Design review: a minibinder against Thiamine S protein

The binder covers a patch of Methanogenium Thiamine S protein made of strands and their neighboring loops. A leucine and a phenylalanine on one strand provide a hydrophobic center, bordered by acidic side chains and backbone groups available for hydrogen bonding.

Target sequence: MPVVRFRFSRSQTVSEYVYQEGETYADLLLRCGLIPDTVLIFAGDRSLPEDTPVCEDEVTIEETASRG

The starting design is an 86-residue minibinder that meets this patch with its second and third helices: DKKRKFLKFLEKFYDILNSPEYKDDPEVQYFKDLVELIIELVENSPNFENYIDQFMRKLKKFLKKNPEFKELKELYKELKREFRSV

Co-folded model of the target and the binder:
């Protein structure tokens, strides 16, 4: 099963997620309880649309500030 | 400079989205939160140009879902003219 690493920039944590071929970043974010419209996704310096099929080994997730 | 111009556009988008008439619209509130995030990232990042493209993609998607935002659509056109063809 393929795995992608989400590096969450705000918390400085890395989480691994198993995904199915053809699953998009938006699909995976929704499974993780995140709202895709509230995050930005980067592969290195390159921005990725959330409706892109997962194909990177690791991506950086920038998310809106948590209120508390 | 280019960074300051982009920040000024983001502030204009934020002001429109922050209108009290939209406070109960979760999609507008989520997009407003995204604009706030991008402002923070641009202010704290030397690679702010990565955020221009991402913002324009998110804004285009938002405007497709919310065609009633004529003011945002006009501001989007101005943004494209300013930052197109780097």

All structures and outcomes here are computed predictions, and none comes from an assay. Each variant is built on the running best and compared with it.

I38M+R57L ranks about level with the starting design, which stays the running best. On helix 2, Met38 rests against target Leu40, which Ile38 only grazes. On helix 3, Leu57 covers target Pro49 much as Arg57 does. The added hydrophobic contact brings no evident net gain.

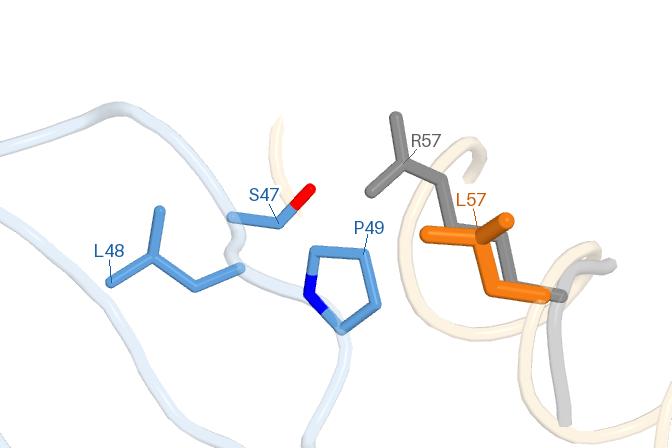
R57L beside target Ser47, Leu48 and Pro49, with the old side chain in gray, the new one in orange and target residues in blue. The close-ups each come from a single predicted structure, whose polar contacts are dashed; a bond that most other predictions lack is treated as absent in the text.

L34M+K58L leaves predicted affinity essentially unchanged and is not kept. Binder Leu34 touches only target Leu40, while Met34 also reaches Thr38, Val39 and Thr64. Binder Lys58 lies against target Leu40, hydrogen-bonds to the backbone of Pro36 and Val39, and pairs with Glu50; leucine retains just a glancing contact with Leu40. The salt bridge from binder Lys65 to target Asp37 also disappears. A gain on one helix may offset a loss on the other.

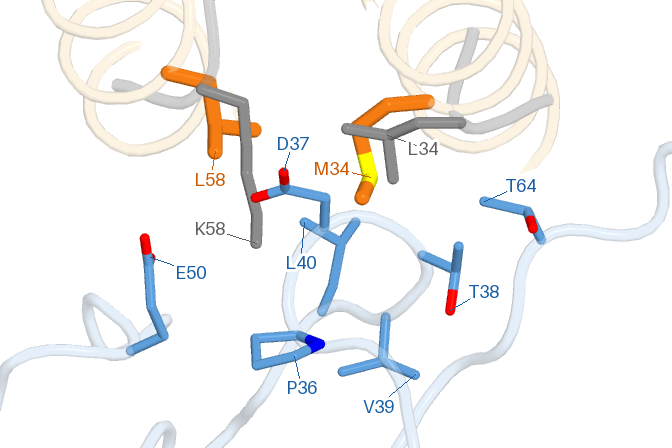
L34M+K58L with target Pro36 through Leu40, Glu50 and Thr64.

With Y51H+R57Y, predicted affinity increases, and the variant becomes the running best. Binder His51 keeps the contact tyrosine makes with target Phe42. Tyr57 extends beyond the arginine's contact with target Pro49 to Glu50 and Asp51, hydrogen-bonding to the latter. This wider coverage of the loop plausibly outweighs the packing helix 2 loses at target Glu62 and Glu63, though either substitution could be responsible.

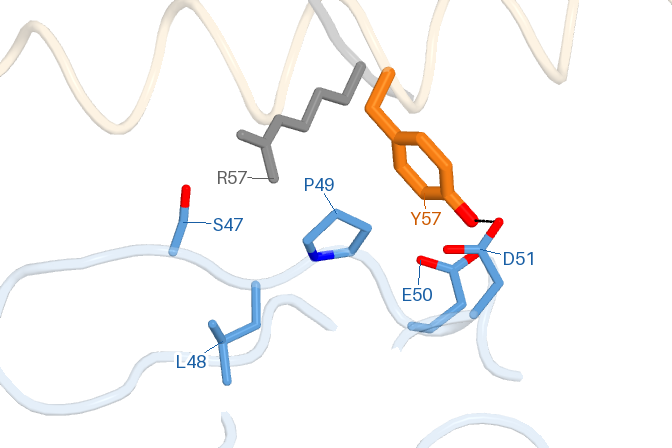
R57Y along the target loop from Ser47 to Asp51.

D33H+I38W ranks lower and is set aside. Beforehand, binder Asp33 sits against target Thr64 and binder Ile38 just reaches target Leu40. The variant cannot be placed reliably on the target, so its contacts are unknown. Tryptophan may be too bulky for a position that accepts methionine.

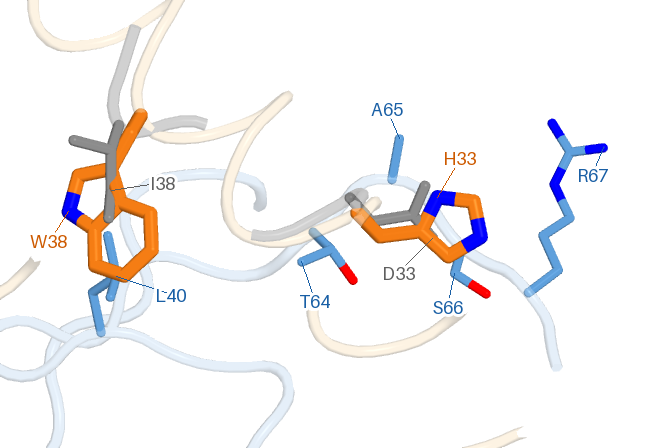
D33H+I38W near target Leu40 and Thr64 through Arg67.

L34I+N50P is more likely to bind, by the model, and both substitutions carry forward. In the design it replaces, binder Leu34 contacts target Leu40 and Thr64; isoleucine adds Asp37, Thr38 and Val39. On helix 3, Pro50 trades the asparagine's hydrogen bonds with target Asp45 and Ser47 for packing against Asp45. Binder Ile38 and Leu41 settle onto target Leu40 and Glu62, respectively, while Tyr57 loses its hydrogen bond to target Asp51. Closer packing seems to repay the lost polar contacts.

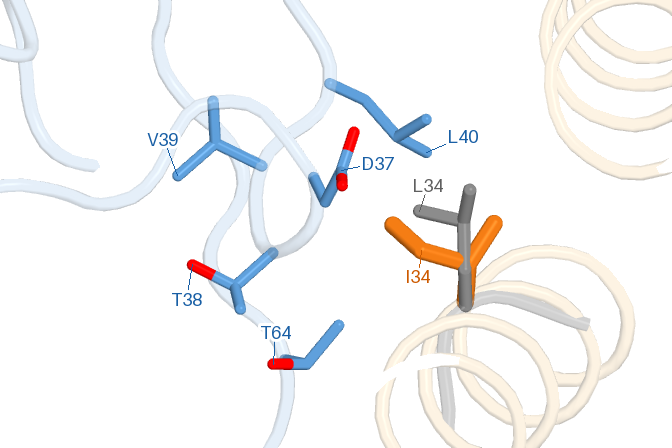
L34I among target Asp37, Thr38, Val39, Leu40 and Thr64.

Y30R+I38L+D53K ranks higher and takes over as the running best. Binder Arg30 touches only target Thr38, where tyrosine also reaches Ile35 and Asp37. Leu38 stays on target Leu40, and binder position 53 still only brushes target Ser47. Meanwhile, binder Gln54 gains contact with target Phe42 and a hydrogen bond to the backbone of Ile41. The benefit may come from that seating or from added positive charge facing an acidic surface.

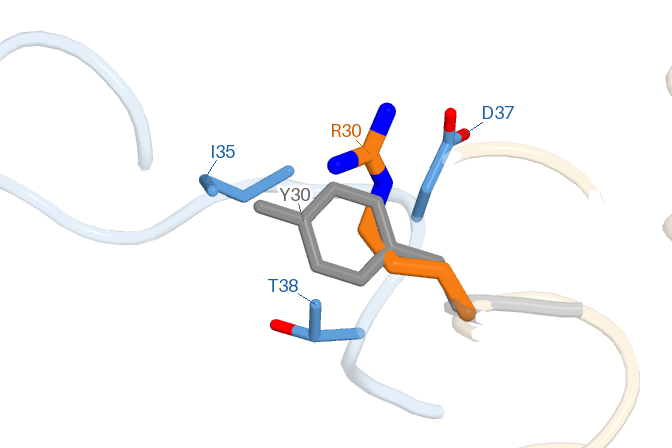
Y30R next to target Ile35, Asp37 and Thr38.

K5I+E27D is computed to be about neutral, so the running best stands. Binder position 5, on helix 1, has no lasting target contact with either side chain. Asp27 on helix 2 comes near the like charge of target Asp37, with no apparent net cost.

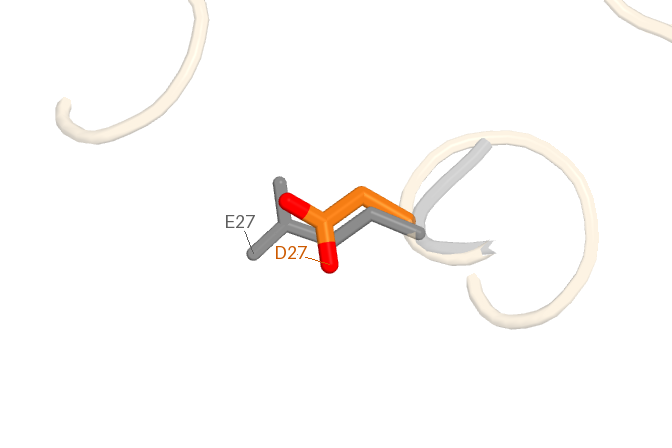
E27D on the binder, with no target residue near enough to draw.

For L41R+Q54N, predicted affinity decreases sharply, and the pair is dropped. Binder Arg41 keeps the leucine's contact with target Glu62 and adds a salt bridge. Binder Gln54, however, spans target Leu40, Phe42 and Ser47 and hydrogen-bonds to the backbone of Ile41 and Leu48, whereas Asn54 engages only Ser47. A hydrogen bond from binder Tyr57 to target Glu50 also goes. Asparagine, one methylene shorter, probably cannot reach the strand, although Arg41 may share the blame.

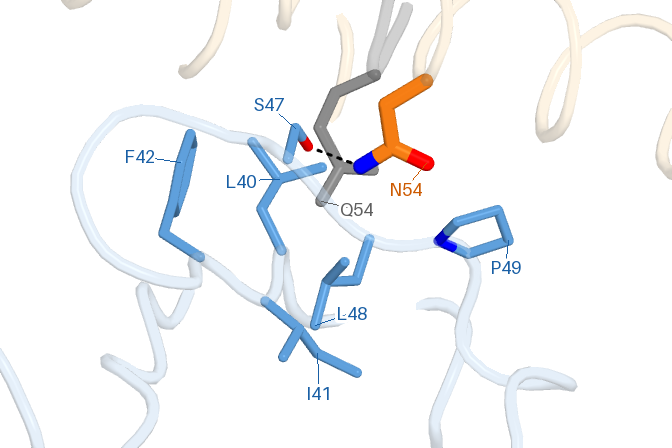
Q54N with target Leu40 through Phe42 and Ser47 through Pro49.

D33E+I34M+L37M, all on helix 2, ranks far lower and is not retained. Binder Asp33 packs against target Thr64 and Arg67 and forms a salt bridge with the latter; glutamate instead hydrogen-bonds to Ser66. Met34 loses the isoleucine's contacts with target Asp37 and Thr64, while Met37 keeps the leucine's partners. Binder Gln54 shifts too, losing its bond to the target Ile41 backbone and gaining one to Ser47. The longer side chains may disturb how both helices sit.

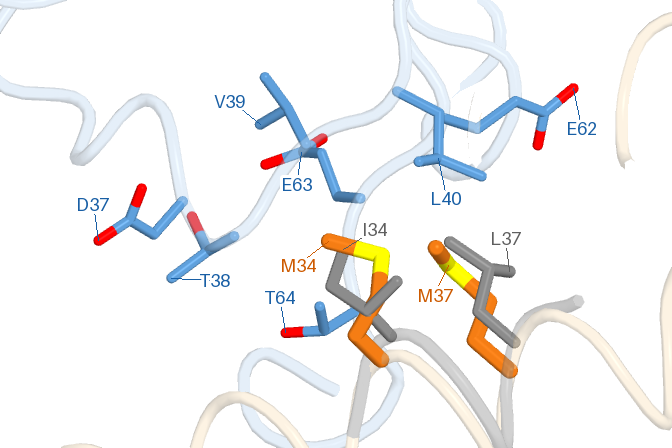
I34M+L37M against target Asp37 through Leu40 and Glu62 through Thr64.

Q54M+K58Y is much less likely to bind, by the model, and is discarded. No dependable bound arrangement emerges. Binder Gln54 and Lys58 both lie against target Leu40 while hydrogen-bonding to target backbone. Methionine cannot donate such bonds, and tyrosine lacks the charge to pair with target Glu50, which could explain the decline.

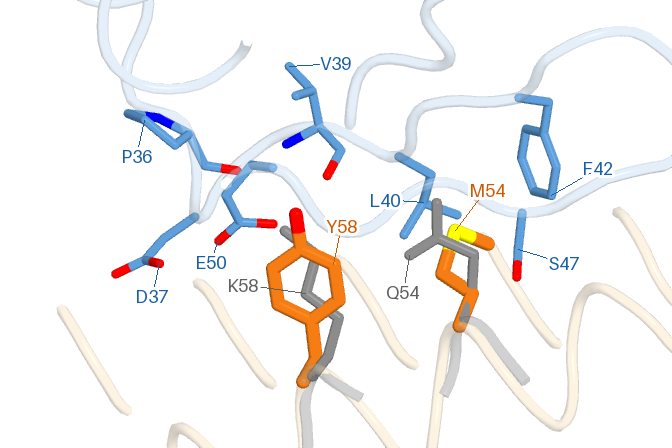
Q54M+K58Y laid onto the earlier design's pose, with target residues including Pro36, Leu40, Phe42 and Glu50.

I34S+K53R+K58R is computed to be strongly unfavorable, leaving the running best in place. Its position on the target is also uncertain. Small, polar serine is unlikely to replace the broad packing of binder Ile34 around target Leu40. The two arginines preserve charge, one at the margin near target Ser47 and one at the site beside target Pro36 and Val39, but their effects cannot be separated from the serine's.

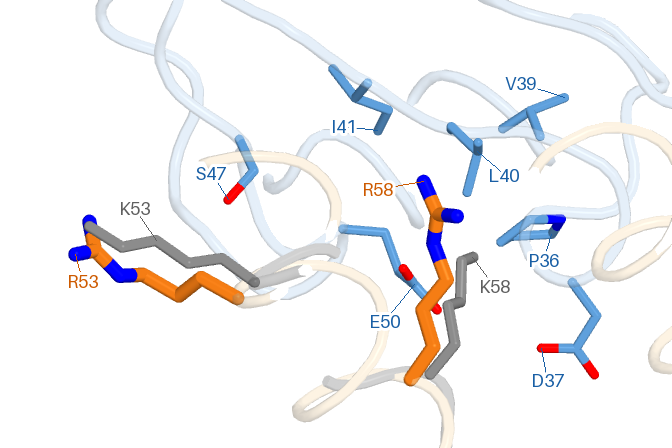
K53R+K58R overlaid on the earlier design's pose, near target Pro36, Val39, Ser47 and Glu50.

Predicted affinity decreases steeply with L41D+K53M+K65I, and none of these is kept. Binder Asp41 puts a negative charge beside target Glu62, where leucine packs. Ile65 gives up the lysine's salt bridge to target Asp37, and Met53 remains marginal. Binder Tyr57 also loses its hydrogen bond to target Glu50. Each substitution makes the binder more negative, probably a poor match for this patch.

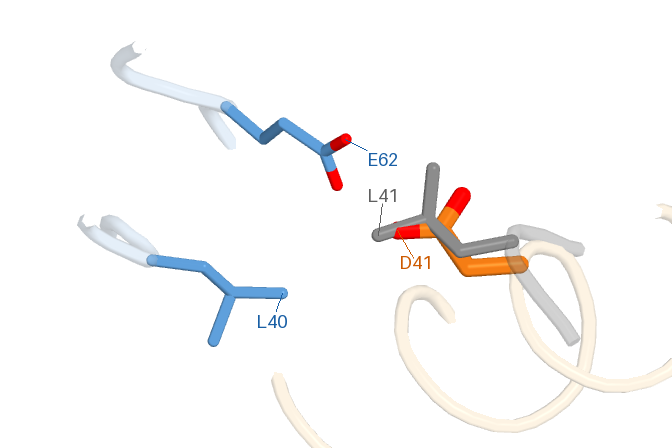
L41D beside target Leu40 and Glu62.

Q54N+Y57A+K58E ranks far below the running best and goes no further. Without a trustworthy complex, the explanation rests on the old contacts. The variant shortens the binder glutamine that reaches the target strand, removes the ring over target Pro49, and reverses the charge facing target Glu50. Any of these could be costly.

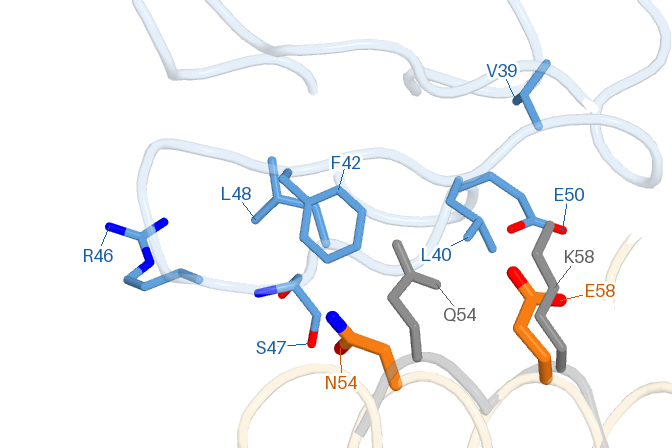
Q54N+K58E placed on the earlier design's pose, with target residues including Val39, Leu40, Phe42, Ser47 and Glu50.

H51Y+K58R+K61D makes the design far less likely to bind, by the model, and is rejected. Binder Tyr51 still meets target Phe42, and Arg58 reproduces the lysine's contacts. The conspicuous change is at binder position 61, where aspartate replaces salt bridges to target Asp37 and Glu50 with like-charge encounters. Repulsion is the likeliest cause, and a new salt bridge from binder Arg30 to target Asp37 does not rescue the variant.

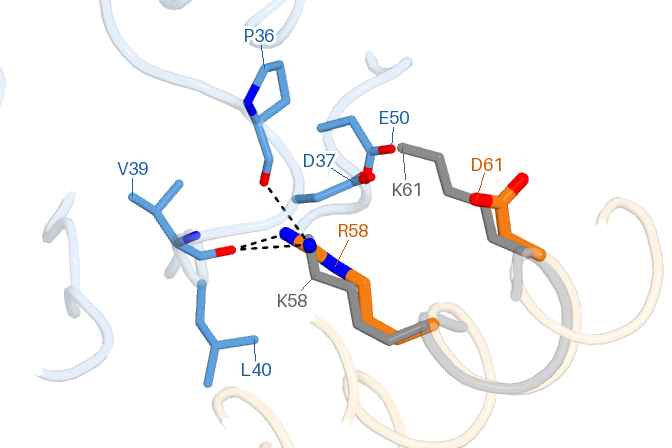
K58R+K61D facing target Pro36, Asp37, Val39, Leu40 and Glu50.

K2M+D33G+F55L is computed to be favorable and becomes the running best. Binder positions 2 and 55 make no persistent target contact before or after. Gly33 gives up the salt bridge to target Arg67 and scarcely reaches Thr64, and binder Tyr57 loses its hydrogen bond to target Glu50. The contacts do not explain this gain.

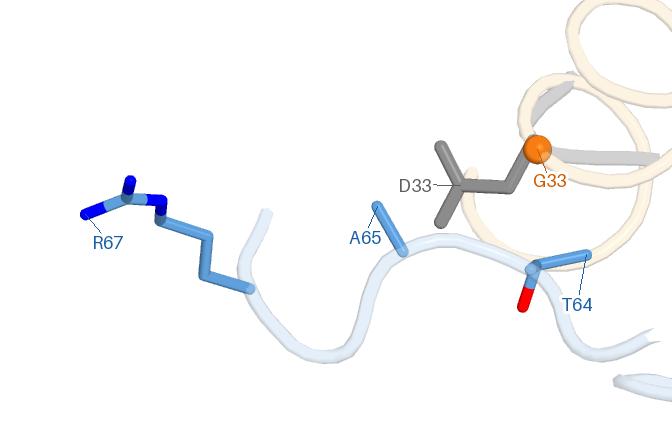
D33G near target Thr64, Ala65 and Arg67.

E27D+N44A ranks about the same and is not adopted. Neither original helix 2 residue holds a steady target contact, nor does Ala44. Binder Asp27 again approaches target Asp37 without a clear penalty, suggesting that this edge tolerates either acid.

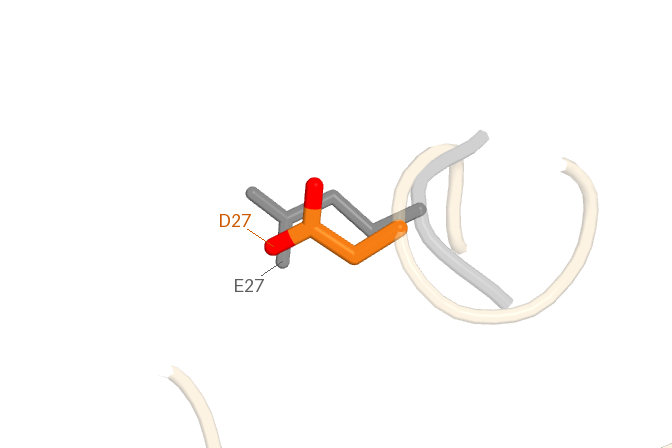
The E27D substitution, with no target residue within drawing range.

The best design overall is therefore the variant that adds K2M+D33G+F55L to the retained Y51H+R57Y, L34I+N50P and Y30R+I38L+D53K. It ranks far higher than the start, and its interface is predicted with confidence.

Final sequence: DMKRKFLKFLEKFYDILNSPEYKDDPEVQRFKGIVELLIELVENSPNFEPHIKQLMYKLKKFLKKNPEFKELKELYKELKREFRSV

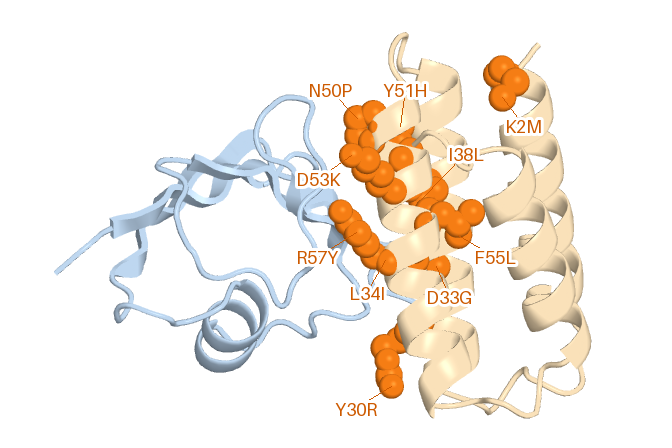
The whole final complex, with the target in pale blue, the binder in pale orange and side chains that differ from the start as orange spheres.

On helix 2 of the binder, the predictions favor branched aliphatic side chains: Ile34, Leu37 and Leu38 around target Leu40, and Leu41 against target Phe42 and Glu62, with Arg30 at the Asp37 edge of the patch. On helix 3, they favor Pro50 and His51 over target Phe42, a tyrosine at 57 along the target's Pro49 loop, and a glutamine at 54 long enough to hydrogen-bond to the target Ile41 backbone. Binder Lys58, Lys61 and Lys65 complement target Asp37 and Glu50. Lys58 also bonds to target backbone, although leucine is tolerated there alongside L34M.

The predictions disfavor variants that put acids at binder positions 41, 58 or 61, replace Gln54 with asparagine or methionine, shrink Ile34 to serine, lengthen the side chains at 33, 34 and 37 together, or put tryptophan at 38. Because every variant combines substitutions, these individual preferences remain inferences. Together they point to close hydrophobic packing at the center, hydrogen bonds to exposed backbone, and positive charge toward the acidic rim.